Biochemist: A tryptophan lies on the strands of this site, among tyrosines and phenylalanines. The target is tumor necrosis factor ligand superfamily member 13B-like isoform X1, from Branchiostoma lanceolatum: MDSKSSSTWVHIAAKSDSGDHTVTIERGHGVLADHWKKIRSNKFSLDHGKLEVKEEGDYYIYSQVQYMENEKNAYTTNHTVMVAGKHGGPDHFLTCVHEMYGFPPYKTCFTAGMRKLHKKDVVYLHVPCDGCAISLDHDTTFFGLMKLT

The starting design is a 90-residue minibinder: GSDDDELAENRRMAKLMRLAFKPFPKAVQELDDDKDKLSLVVKFLQVYREDARWLKANGVDVSDVDGFSATMSDEELEALAKRLLEEAKQ

How do they meet?

Structural biologist: Mainly through two binder helices. The first runs from the target's Asp58 and Met114 to that tryptophan, Trp9, and the second covers its Phe110 and Phe142. All structures and binding effects here are computed, not measured.

Biochemist: What happens with binder mutations Leu16 to Ile and Phe44 to Val?

Structural biologist: The calculation strongly disfavors them. Leu16 originally touches the target's Asp58, Met114 and Leu148, and Phe44 its Tyr60. The variant has no reliable placement, perhaps because both replacements branch near the backbone, which suits helices poorly.

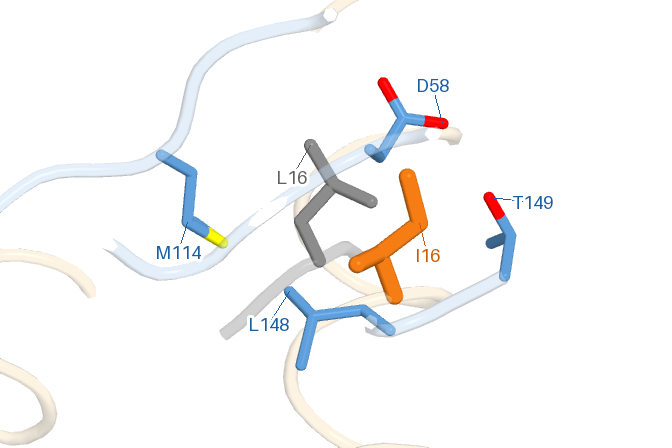
Leu16 to Ile near target Asp58, Met114 and Leu148, with the old side chain gray, the new orange and target residues blue. The close-ups each come from a single predicted structure, whose polar contacts are dashed; the discussion ignores those that don't recur across predictions.

Biochemist: And Phe24 to Leu with Leu40 to Phe?

Structural biologist: The modelled interface deteriorates sharply. Phe24, on the first helix, lies against target Tyr60, Tyr62 and Met146, while Leu40, on the second, meets Tyr62 and Phe142. The swap preserves composition yet leaves docking uncertain, suggesting that the ring's location matters.

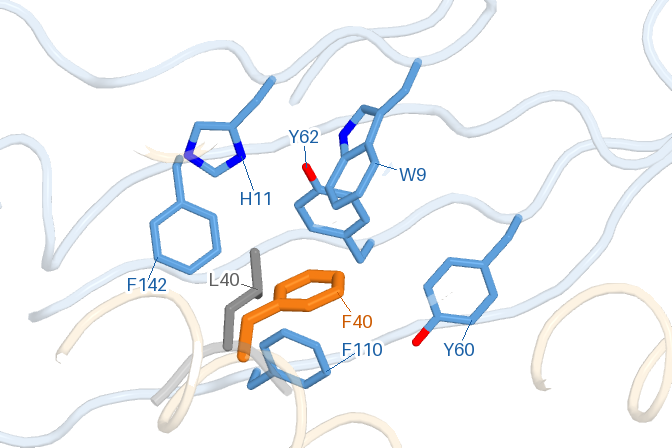
Leu40 to Phe near target Tyr62, Phe110 and Phe142.

Biochemist: Phe24 to Asn with Val47 to Met?

Structural biologist: That is predicted to be very damaging, with no dependable complex. A small amide probably cannot replace a ring against the target's tyrosines, and methionine may crowd its Phe110, where Val47 rests.

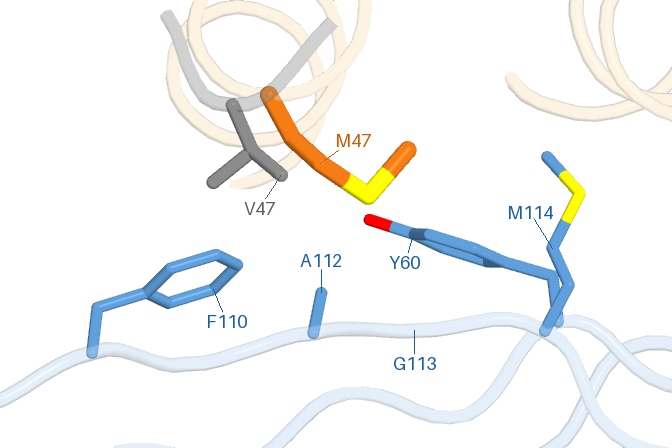
Val47 to Met near target Tyr60, Phe110 and Ala112.

Biochemist: What about Ala20 to Tyr and Ala27 to Pro?

Structural biologist: They are heavily disfavored. These first-helix alanines touch target Leu148 and Trp9, respectively, and the variant cannot be positioned with confidence. Tyrosine may be too bulky, and proline interrupts helical hydrogen bonding.

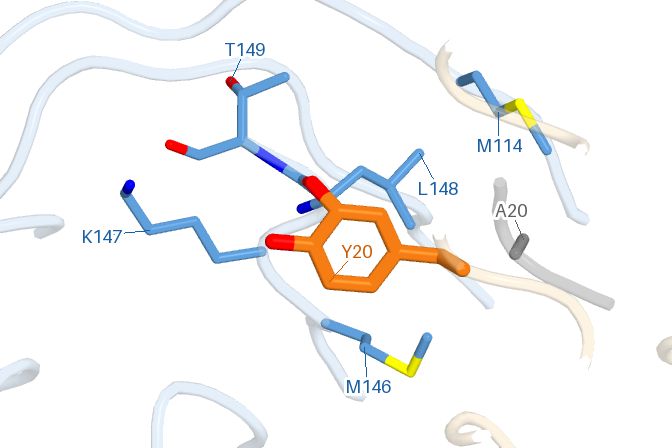
Ala20 to Tyr near target Met114, Met146 and Leu148.

Biochemist: Phe24 to Thr with Val28 to Glu?

Structural biologist: Again the modelled interface deteriorates greatly, and no clear pose emerges. Threonine removes the aromatic ring, while glutamate puts charge where valine grazes target Trp9. Either could be responsible. The starting sequence remains the best design so far.

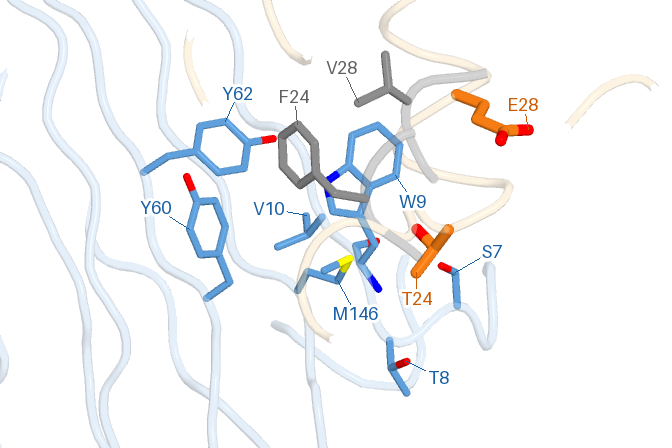
Phe24 to Thr and Val28 to Glu, overlaid on the earlier pose, near target Trp9, Tyr60 and Tyr62.

Biochemist: How about Met17 to Ala with Trp54 to Tyr?

Structural biologist: The calculation strongly favors this variant, making it the best design so far. Ala17 still touches target Met114, and neither ring at binder position 54 makes a steady contact. Binder Val47 gains target Ala112, while binder Ala20 eases off Leu148. A shorter residue 17 may let the helices settle differently, but the mutations' effects cannot be separated. Both carry forward.

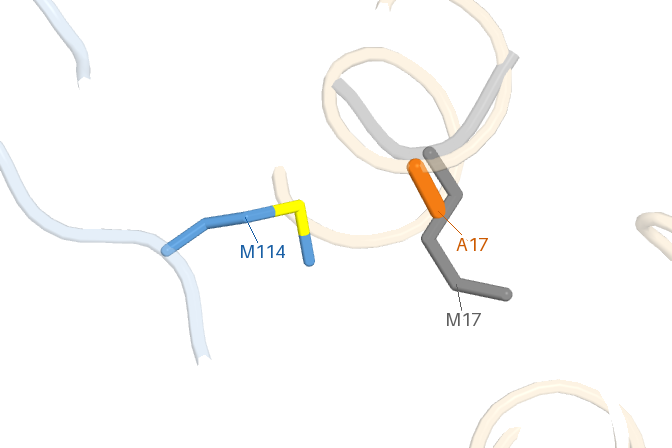
Met17 to Ala beside target Met114.

Biochemist: From there, Phe24 to Val and Val62 to Ser?

Structural biologist: They are predicted to be very damaging. Val24 keeps target Met146 but loses both tyrosines, and binder position 62, in a loop, has no stable contact either way. New packing by the binder's Ala20 and Phe44 apparently cannot compensate.

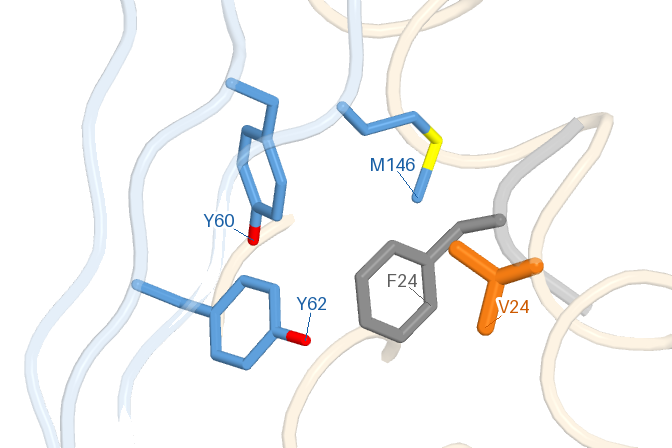
Phe24 to Val near target Tyr60, Tyr62 and Met146.

Biochemist: Leu16 to Phe together with Ala27 to Phe?

Structural biologist: The modelled interface deteriorates markedly, and the binder changes pose. Phe16 now meets target His11, Ala13 and His138, while Phe27 leaves Trp9 for the patch around Tyr60 and Met114. The original arrangement may lack room for both rings.

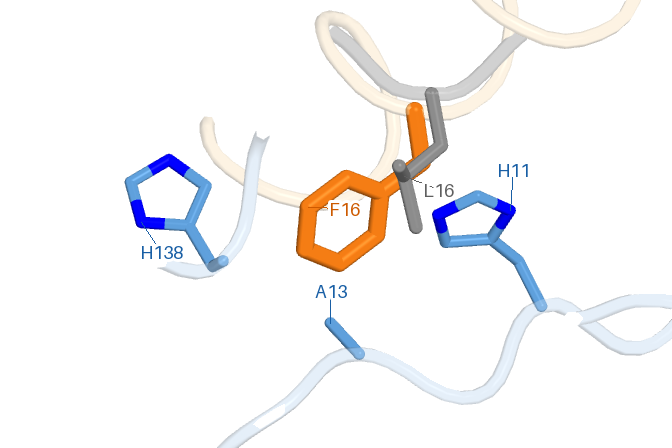
Leu16 to Phe, with the old binder overlaid on the new pose, near target His11, Ala13 and His138.

Biochemist: What of Ala20 to Met with Leu31 to Phe?

Structural biologist: The calculation strongly disfavors them and finds no trustworthy placement. Ala20 only brushes target Tyr60, Met146 and Leu148, and Leu31, in a binder loop, rests on Trp9 and His11. Enlarging either might spoil the fit.

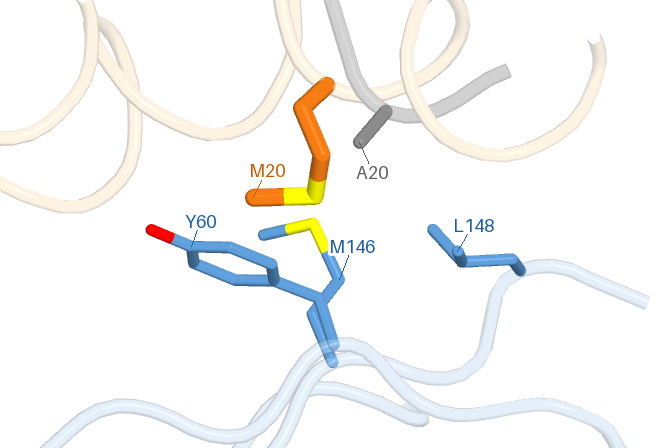
Ala20 to Met near target Tyr60, Met146 and Leu148.

Biochemist: Ala27 to Val and Phe44 to Ile?

Structural biologist: This variant is disfavored, though less severely. Val27 keeps target Trp9 and adds Met146, Ile44 retains target Tyr60, and binder Ala20 gains that tyrosine too. The contacts do not explain the decline.

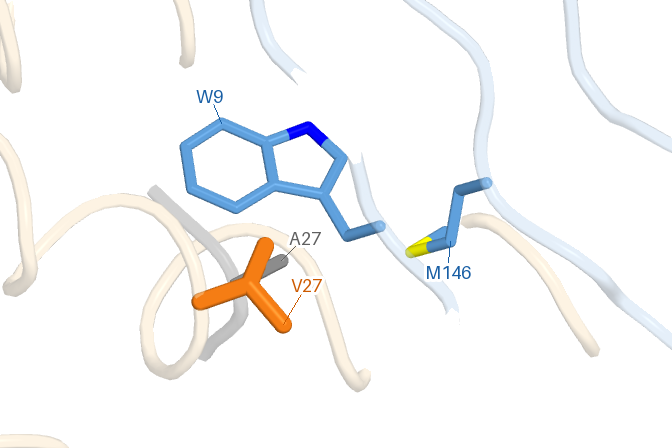
Ala27 to Val beside target Trp9 and Met146.

Biochemist: And Ala20 to Met paired with Ala27 to Arg?

Structural biologist: The pair is predicted to be highly damaging. Yet Met20 settles against target Tyr60 and Leu148, and Arg27 keeps Trp9 while hydrogen bonding to target Ser7. The cause is unclear, but added contacts evidently need not improve predicted binding.

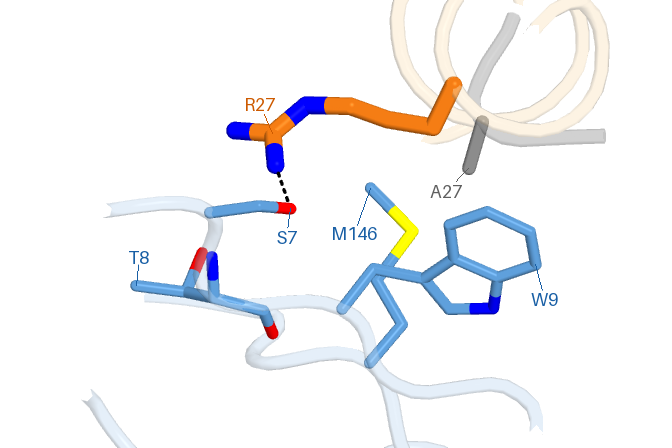
Ala27 to Arg near target Ser7, Trp9 and Met146.

Biochemist: Ala17 to Val with Phe24 to Val?

Structural biologist: The modelled interface deteriorates badly. Residue 17 keeps target Met114, while Val24 again loses Tyr60 and Tyr62. That repetition points to the missing ring, although no variant changes it alone.

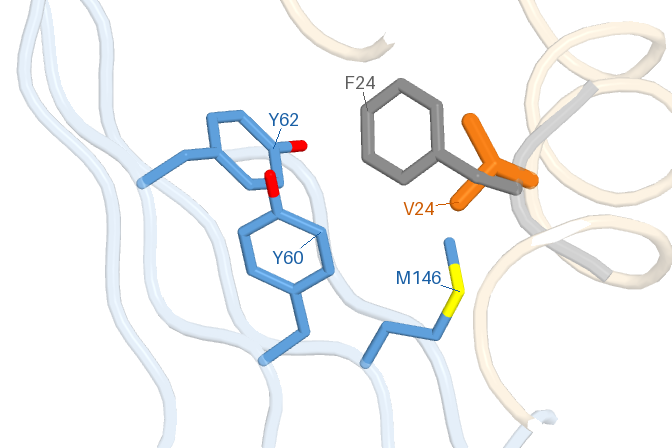
Phe24 to Val beside target Tyr60, Tyr62 and Met146.

Biochemist: On the second helix, Leu40 to Gln and Lys43 to Ala?

Structural biologist: They are strongly disfavored, leaving no convincing complex. Leu40 sits among target Tyr62, Phe110 and Phe142, probably a poor home for an amide. Lys43 hydrogen bonds to target Gln64 and lies along Phe110, and alanine lacks both its amine and its reach.

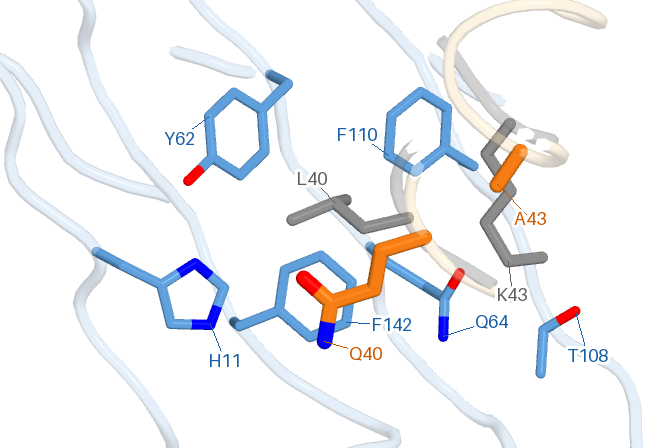
Leu40 to Gln and Lys43 to Ala, overlaid on the earlier pose, near target Tyr62, Gln64, Phe110 and Phe142.

Biochemist: Leu16 to Gln with Glu30 to Ile?

Structural biologist: These are predicted to be very damaging too, and the docking becomes doubtful. Glutamine brings polarity where leucine covers target Met114 and Leu148, and isoleucine may fit against target Trp9 less well than flexible glutamate.

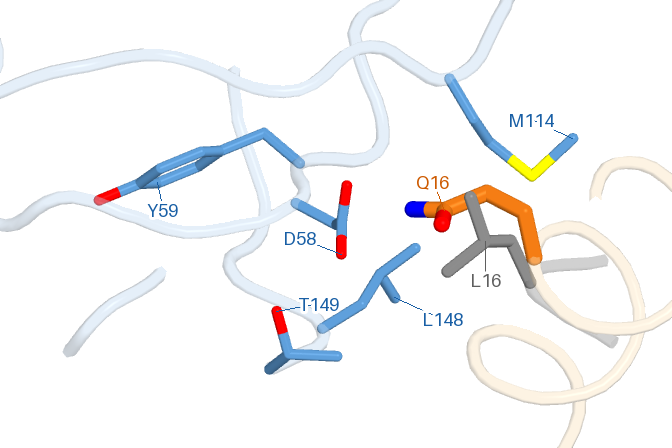
Leu16 to Gln, overlaid on the earlier pose, near target Asp58, Met114 and Leu148.

Biochemist: What about Pro23 to Met and Asp36 to Val?

Structural biologist: The modelled interface improves, and both carry forward into the best design so far. Met23 keeps target Met146 and reaches Leu148, while binder Ala20 gains Tyr60. Val36 gives up a hydrogen bond to target His138 but packs against Asp139, where aspartate faced a like charge. Relieved repulsion, wider packing and removal of a helical proline could all contribute.

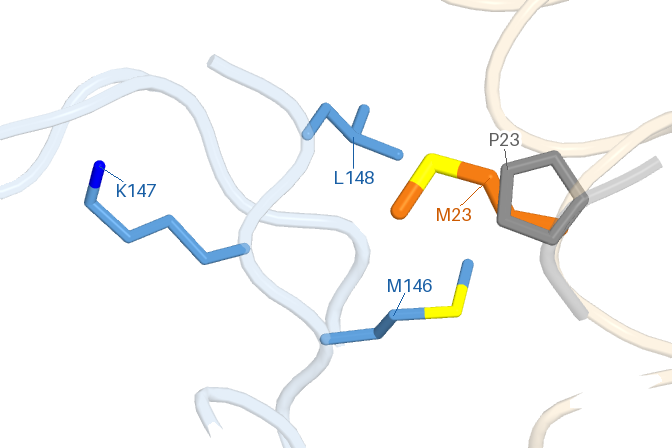
Pro23 to Met near target Met146, Lys147 and Leu148.

Biochemist: Met13 to Leu with Val36 to Leu?

Structural biologist: They are predicted to be tolerated, with essentially no change, so neither is kept. Residue 13 loosens its contact with target Met114, while Leu36 keeps target Asp139 and adds Phe142. The effects may cancel, or both may be small.

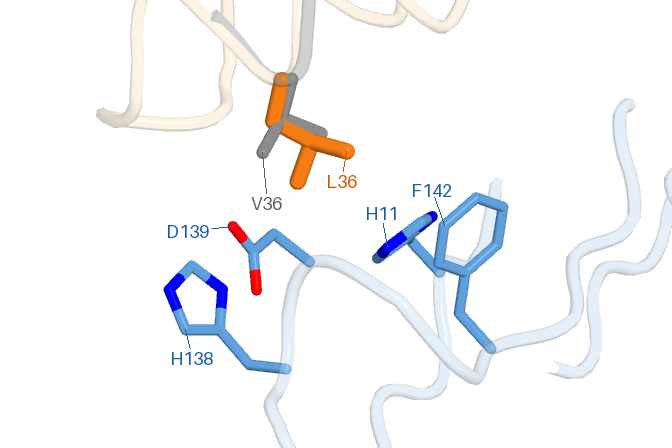
Val36 to Leu near target His138, Asp139 and Phe142.

Biochemist: Which design is best overall?

Structural biologist: The one combining Met17 to Ala, Pro23 to Met, Asp36 to Val and Trp54 to Tyr. Its interface is confidently predicted and strongly favored over the start: GSDDDELAENRRMAKLARLAFKMFPKAVQELDDDKVKLSLVVKFLQVYREDARYLKANGVDVSDVDGFSATMSDEELEALAKRLLEEAKQ

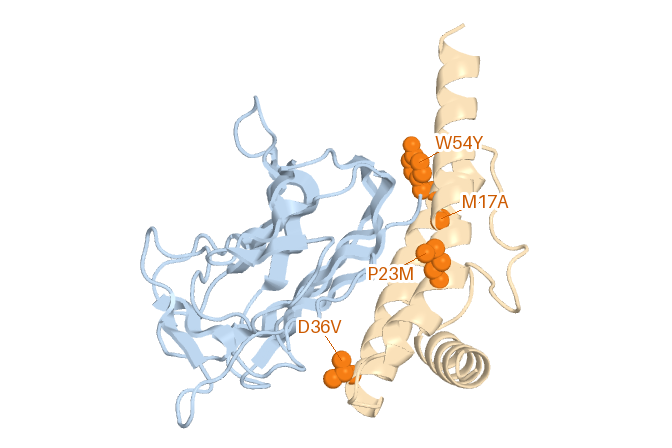
The final complex, with the target pale blue, the binder pale orange and side chains differing from the start as orange spheres.

Biochemist: So what does this target want from a binder?

Structural biologist: Because the mutations come in pairs, individual preferences are inferences. The predictions favor a fitted hydrophobic face: binder Phe24 and Phe44 at the target's tyrosine patch, Leu40 at its Tyr62 and Phe142, Leu16 at its Met114 and Leu148, and Val47 at its Phe110. Binder Ala27, Glu30 and Leu31 cover the tryptophan. Two polar links persist, an Arg12 salt bridge to target Asp58 and the Lys43 hydrogen bond to target Gln64.

They also favor small side chains at binder positions 17, 20 and 27, methionine at 23, and valine or leucine at 36. They argue against an acid facing target Asp139, polar replacements for binder Leu16 or Leu40, bulk at those alanine positions and, most consistently, losing the ring of binder Phe24.